# Fitting a small binder to the oily helices of YhhL

This site on YhhL, an uncharacterized protein from Escherichia coli, is a long stretch of mostly hydrophobic helix with charged loops at either end. Oily side chains offer few directional bonds, so a binder must recognize them largely by shape while also accommodating their polar neighbours.

Target sequence: MLINIGRLLMLCVWGFLILNLVHPFPRPLNIFVNVALIFTVLMHGMQLALLKSTLPKDGPQMTTAEKVRIFLFGVFELLAWQKKFKVKK

Starting binder, 92 residues: SEEKKERKKAQRKILKFLIKVLKGILKYLRKEKKEFKNESSATQKMHNKMISTLEKALKRAEKLDKKDDDDNLYNDLFDILADPELNAIPFQ

Backbone model:
Amino acid sequence: MLINIGRLLMLCVWGFLILNLVHPFPRPLNIFVNVALIFTVLMHGMQLALLKSTLPKDGPQMTTAEKVRIFLFGVFELLAWQKKFKVKK
Amino acid sequence: SEEKKERKKAQRKILKFLIKVLKGILKYLRKEKKEFKNESSATQKMHNKMISTLEKALKRAEKLDKKDDDDNLYNDLFDILADPELNAIPFQ
Repeated sequence: MLINIGRLLMLCVWGFLILNLVHPFPRPLNIFVNVALIFTVLMHGMQLALLKSTLPKDGPQMTTAEKVRIFLFGVFELLAWQKKFKVKK
Repeated sequence: SEEKKERKKAQRKILKFLIKVLKGILKYLRKEKKEFKNESSATQKMHNKMISTLEKALKRAEKLDKKDDDDNLYNDLFDILADPELNAIPFQ
């Protein structure tokens, strides 16, 4: 439940970030949203890369759908993955 | 152990990229500091909080990068990337 609420909030954030990209907000909001966009893209990319680095070579690889989900939802997917990884440990 | 080496190498690359990202964003925010001088107190506080949050994360990442042989690299890097304060930045 909490993770799904976080996922929903993250979708709202993506909408807000994309809106600023299409039609930039006035200062100083524009600056904060630009930082948020760059940070979100790069942070979620690094979180995806971290999770990919834990996969065994002889096991199933990430599907494209899993990669997209992790990129979109970031830390909320890290938390969900940690539950799975904890069991696999 | 070949698999373990490859995982650590990938994780080290992620760490070095994280340091670059944090430095780049901080450089941008510090450059814009003058434009916030005449803004409301709440706006200046939010700008300063972003800088502080990113500086804390950068210090943690740089400290971790100095450890050549960290068997807990995954856990330490995960803790930085999953930090709630750091991940709250886009929700500001």

Every structure here is computed, and every effect on binding is a judgment of a predicted interface rather than a measurement. Each design alters the running best, initially the starting binder, and its changes carry forward only if it improves on it.

## 1. Positions 49 and 78

Do K to S at position 49 and F to Y at position 78 disrupt association with the target?

Result: No, predicted association is about the same. Neither residue at 49 makes steady contact, and the tyrosine ring lies against target L50, L78 and Q82 just as phenylalanine does.

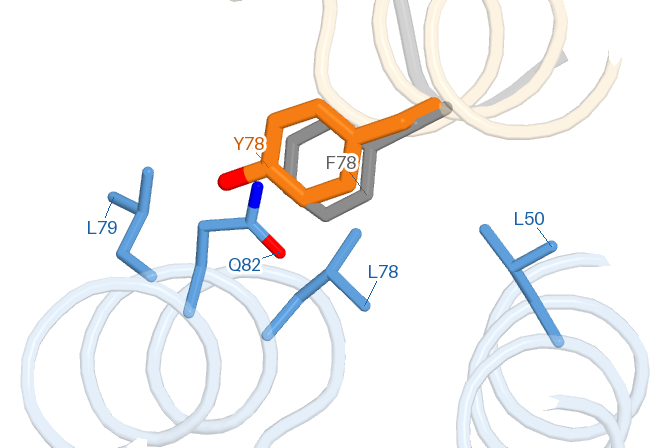
F to Y at position 78, old side chain gray and new orange, with target L50, L78, L79 and Q82 in blue. Throughout, dashed lines are the polar contacts of just the one model drawn; the text goes by what most predictions agree on, which may be fewer bonds.

## 2. Position 25

Does I to F at position 25 weaken the interaction?

Result: No, the modelled interaction is essentially unaffected. In the binder's first helix, isoleucine touches target F39, while the ring also reaches V35, I38 and L42. Neighbouring contacts with target I31 and R27 disappear, perhaps cancelling the gain.

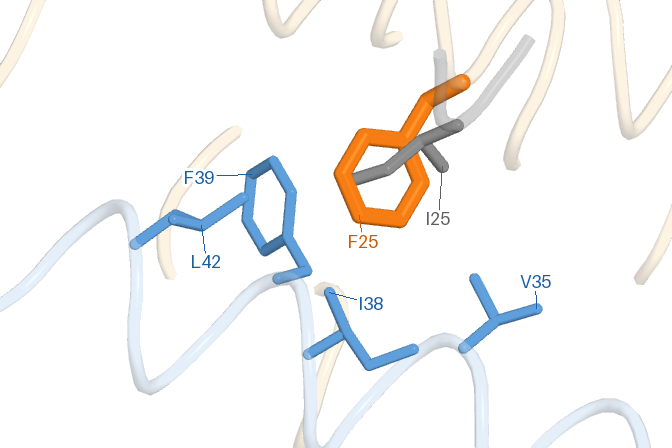
I to F at position 25, with target V35, I38, F39 and L42.

## 3. Position 78

Does F to Y at position 78, alone, make the binder stick better?

Result: No, predicted binding stays roughly level. This third-helix ring keeps its packing and adds a hydrogen bond to target Q82, which may only repay the cost of taking the hydroxyl out of water.

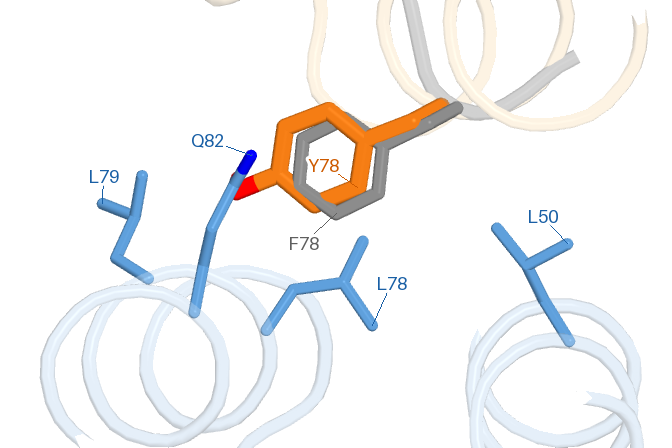
F to Y at position 78, with target L50, L78 and Q82.

## 4. Positions 36 and 47

Do F to L at position 36 and H to I at position 47 make a better binder?

Result: No, it is predicted to be much the same. Leucine keeps target P28 and I31 but loses F32, which position 47 still touches. Neither binder ring seems essential.

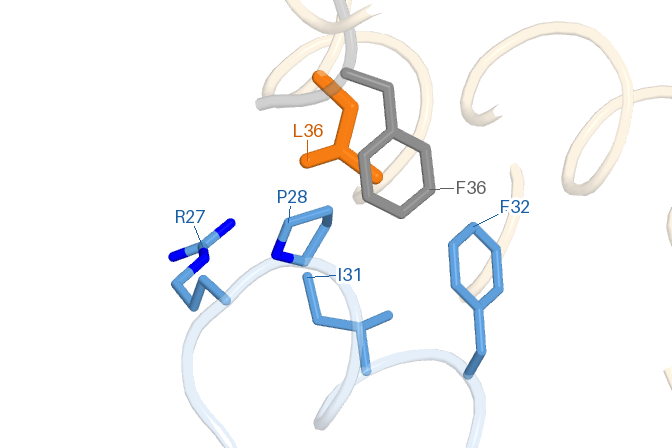
F to L at position 36, with target P28, I31 and F32.

## 5. Positions 77 and 87

Suppose we introduce L to I at position 77 and N to W at position 87. What happens to binding?

Result: It is expected to weaken. Position 77 still touches target L50. Tryptophan trades a hydrogen bond to target Q47 and contact with V75 for packing against F39, T40, M43 and H44. Either change could be responsible.

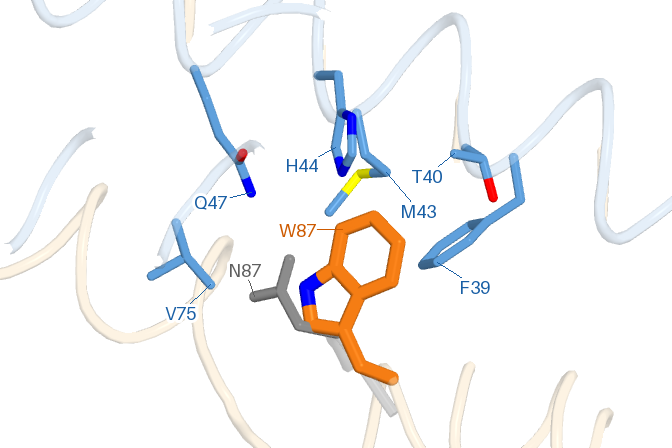
N to W at position 87, with target F39, T40, M43, H44 and Q47.

## 6. Positions 46 and 90

Is M to F at position 46 with P to F at position 90 a gain-of-binding variant?

Result: Yes, it gains predicted binding and becomes the running best. Binder position 46 stays against target F32. In the fourth helix, proline touches only target F39, whereas phenylalanine spans V35, A36 and F39. Alanine's small side chain plausibly leaves room for a ring, though neither change is tested alone.

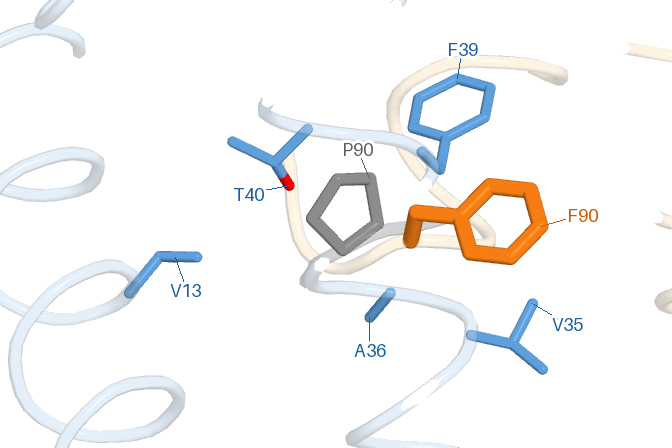
P to F at position 90, with target V35, A36 and F39.

## 7. Position 25

Does I to F at position 25 disrupt association in this new setting?

Result: Yes, predicted association slips slightly. The ring again extends beyond target F39, but binder Y28 and L29 lose target I31 and V35, respectively. It may be displacing its own neighbours.

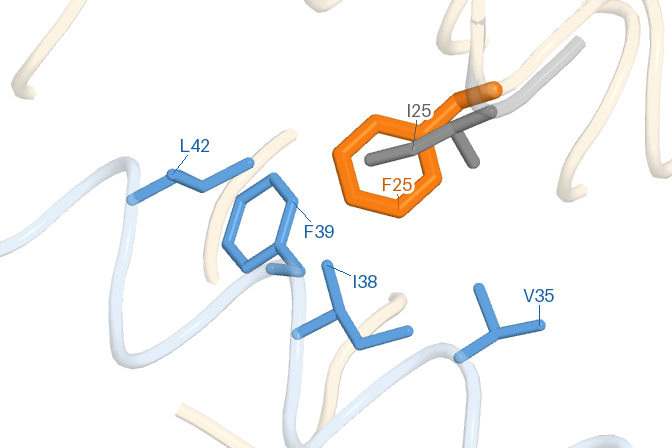
I to F at position 25, with target V35, I38, F39 and L42.

## 8. Positions 7 and 25

Do R to K at position 7 and I to F at position 25 weaken the interaction?

Result: Yes, the computed interaction weakens slightly. Lysine swaps arginine's packing against target S53 for a hydrogen bond to the T54 backbone. The ring repeats its trade from design 7, with a similar outcome.

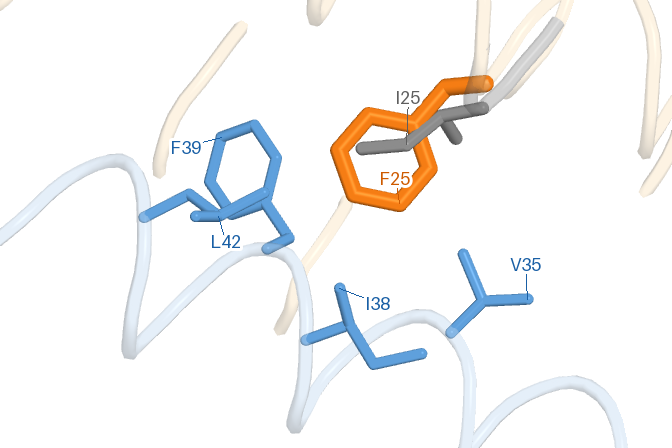
I to F at position 25, with target V35, I38, F39 and L42.

## 9. Position 75

Does N to D at position 75 help the binder stick?

Result: Yes, predicted binding improves, making this the running best. Asparagine, in the third helix, only grazes target V87 and K89. Aspartate is similar in size but negatively charged, and it settles against target K89 in a salt bridge, the likely source of the gain.

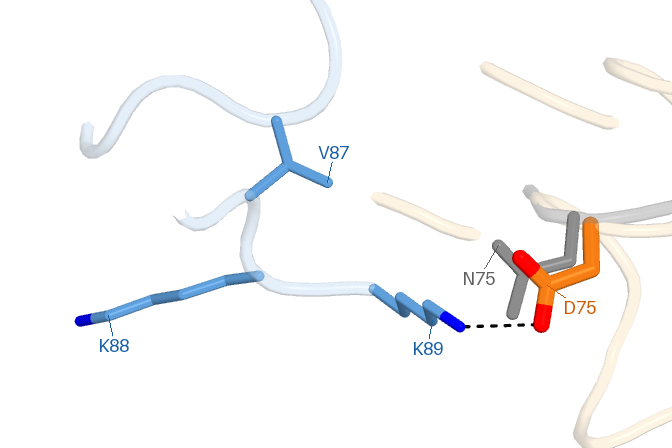
N to D at position 75, with target V87, K88 and K89.

## 10. Position 90

Does F to W at position 90 make a better binder?

Result: No, it is predicted to make a worse one. Tryptophan touches the same target V35, A36 and F39, while contacts shift elsewhere and binder E6 loses its salt bridge to target K57. The larger ring may nudge the binder out of position.

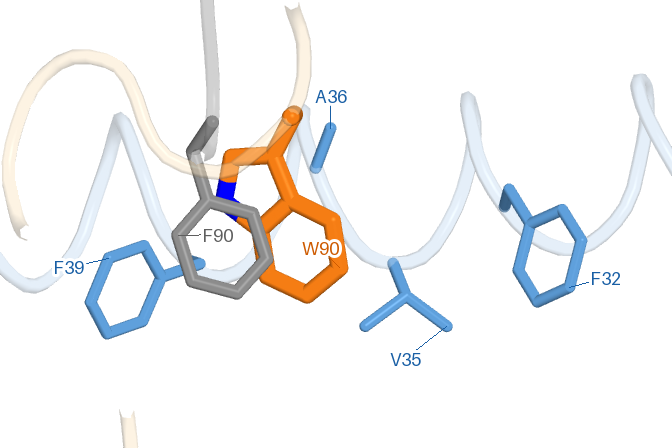
F to W at position 90, with target F32, V35, A36 and F39.

## 11. Positions 7 and 78

What happens to binding with R to K at position 7 and F to Y at position 78?

Result: Predicted binding probably weakens. Lysine bonds to the target's T54 backbone but lacks arginine's contacts with K88 and K89. Tyrosine gains hydrogen bonds to target Q82 and the L78 backbone while losing L79. A looser hold on the target's tail may outweigh the new bonds.

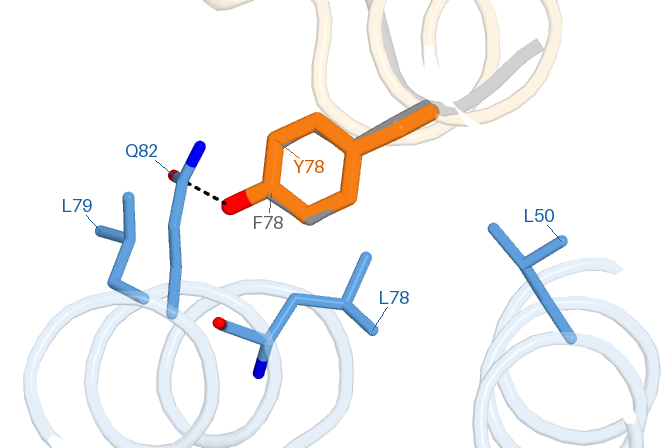
F to Y at position 78, with target L50, L78, L79 and Q82.

## 12. Position 43

Should T to Y at position 43 count as a gain-of-binding change?

Result: No, it loses predicted binding. Both side chains reach target P28 and F32 from the second helix, but with tyrosine present, binder F36 loses those same partners. That suggests crowding.

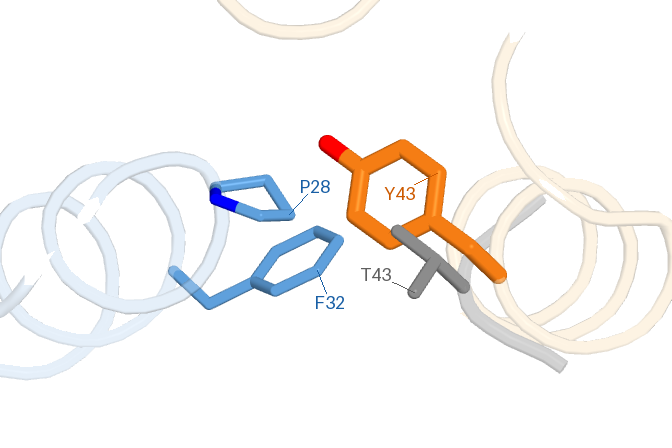
T to Y at position 43, with target P28 and F32.

## 13. Positions 32 and 78

Do E to L at position 32 and F to Y at position 78 disrupt association?

Result: No, modelled association is promoted, and both changes join the running best. Leucine gives up glutamate's salt bridge to target R27 and only brushes I31, while binder E39 picks up that arginine. Tyrosine hydrogen-bonds to target Q82 and loses L79. It is neutral alone in design 3, but on a different background, so the credit remains unassigned.

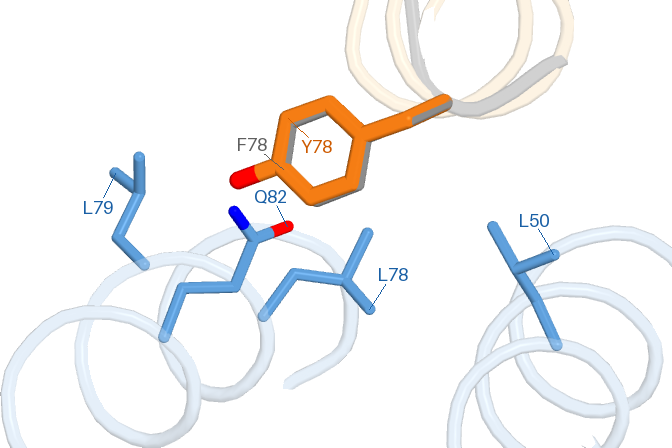
F to Y at position 78, with target L50, L78, L79 and Q82.

## 14. Position 41

Does S to K at position 41 weaken the interaction?

Result: No, the predicted interaction is essentially unaffected. This second-helix position makes no lasting contact with either side chain, so the added charge presumably faces water.

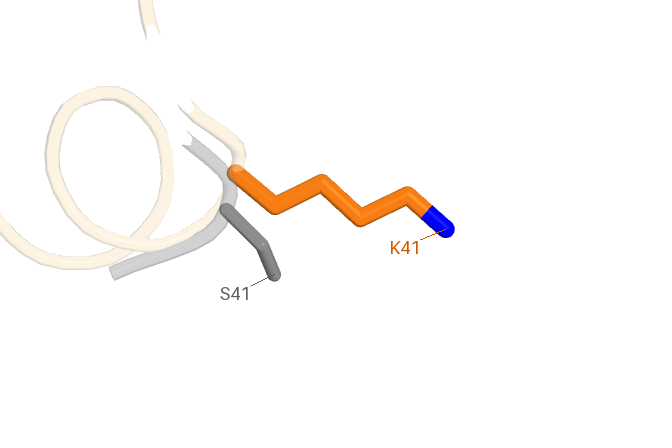
S to K at position 41, with no target residue near enough to draw.

## 15. Position 25

Does I to F at position 25 make the current running best stick better?

Result: No, computed binding stays roughly where it is. The ring keeps target F39 and adds I38, while distant contacts with target K57 and V87 lapse. Extra bulk again brings no apparent benefit.

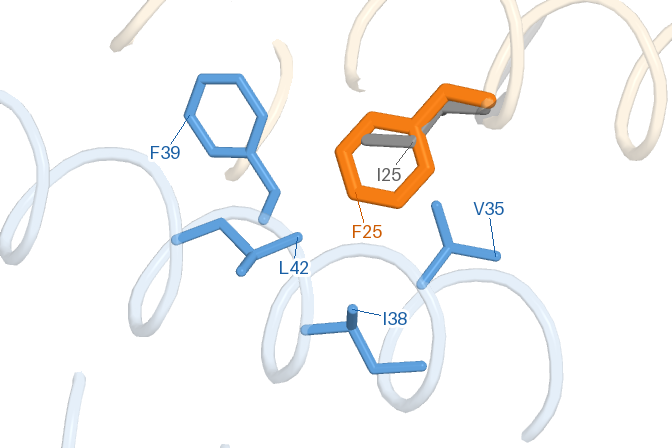
I to F at position 25, with target V35, I38, F39 and L42.

## 16. Positions 3 and 90

Do E to N at position 3 and F to W at position 90 improve the binder?

Result: No, it is predicted to be worse. Asparagine loses glutamate's packing against target P56 and merely skims K57 and D58. Tryptophan finds no new partners and, given design 10, probably contributes to the decline.

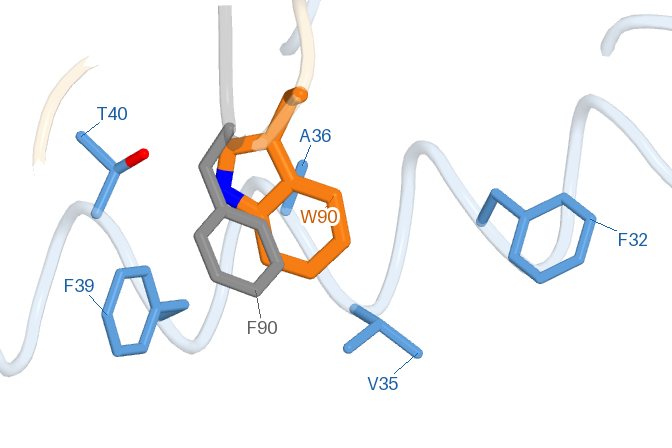
F to W at position 90, with target V35, A36, F39 and T40.

## 17. Positions 7 and 78

Suppose the binder takes R to K at position 7 and Y to F at position 78. How does binding respond?

Result: It is expected to weaken. Lysine contacts target T54 in place of S53, K88 and K89, and phenylalanine regains target L79 but cannot hydrogen-bond to Q82. Either loss could matter.

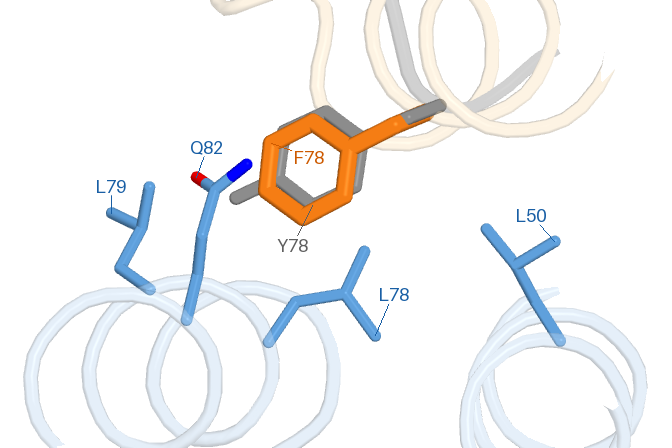
Y to F at position 78, with target L50, L78, L79 and Q82.

## 18. Position 47

Is H to V at position 47 a gain-of-binding change?

Result: No, the predicted effect is neutral. Valine touches target F32 as histidine does, echoing isoleucine in design 4. This contact seems to tolerate several shapes.

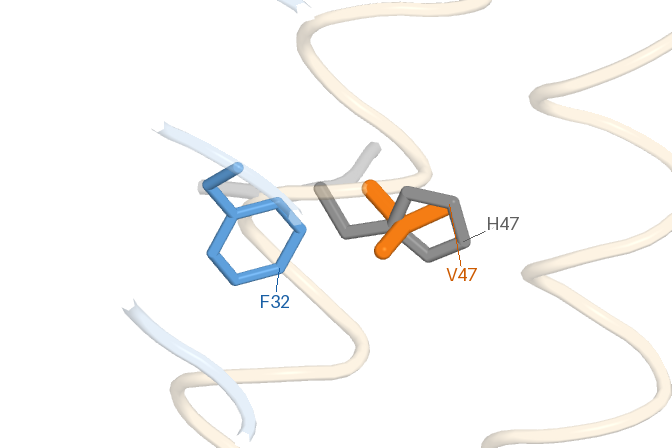
H to V at position 47, with target F32.

## 19. Positions 39 and 81

Do E to D at position 39 and L to V at position 81 disrupt association?

Result: Yes, predicted association suffers. Both side chains shrink by one carbon. Aspartate, in a binder loop, keeps the salt bridge to target R27 but loses P28. Valine keeps target M43 and Q47 but loses M46 and L50. Reduced reach at either position could explain the outcome.

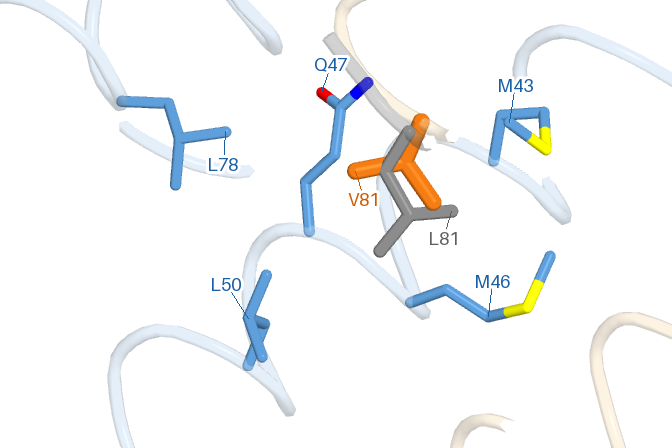
L to V at position 81, with target M43, M46, Q47 and L50.

## What YhhL wants from a binder

Design 13 is the overall best, with a confidently modelled interface and far better predicted binding than the start. It carries E to L at position 32, M to F at 46, N to D at 75, F to Y at 78 and P to F at 90.

Final sequence: SEEKKERKKAQRKILKFLIKVLKGILKYLRKLKKEFKNESSATQKFHNKMISTLEKALKRAEKLDKKDDDDNLYDDLYDILADPELNAIFFQ

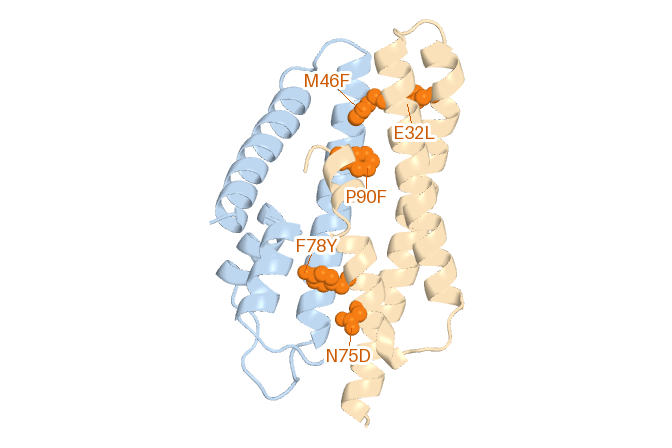
The final complex, target pale blue and binder pale orange, with side chains that differ from the start as orange spheres.

The predictions favor a continuous hydrophobic face. Binder I14, F17, L18, V21 and L81 cover the target from L42 to L50, while binder F36, T43, F46 and M50 gather around target F32. Binder I25 meets target F39, and phenylalanine at position 90 spans target V35, A36 and F39.

At the edges, they favor polar partners, most clearly aspartate at position 75 opposite target K89. The best design also pairs binder E39 with target R27 and binder Y78 with target Q82, and lays binder R7 against the target's tail.

The predictions discourage excess bulk: tryptophan at 90 and tyrosine at 43 each do harm alone, and phenylalanine at 25 never helps. Tryptophan at 87 and shorter side chains at 3, 7, 39 and 81 also call for caution, though that evidence comes only from paired changes.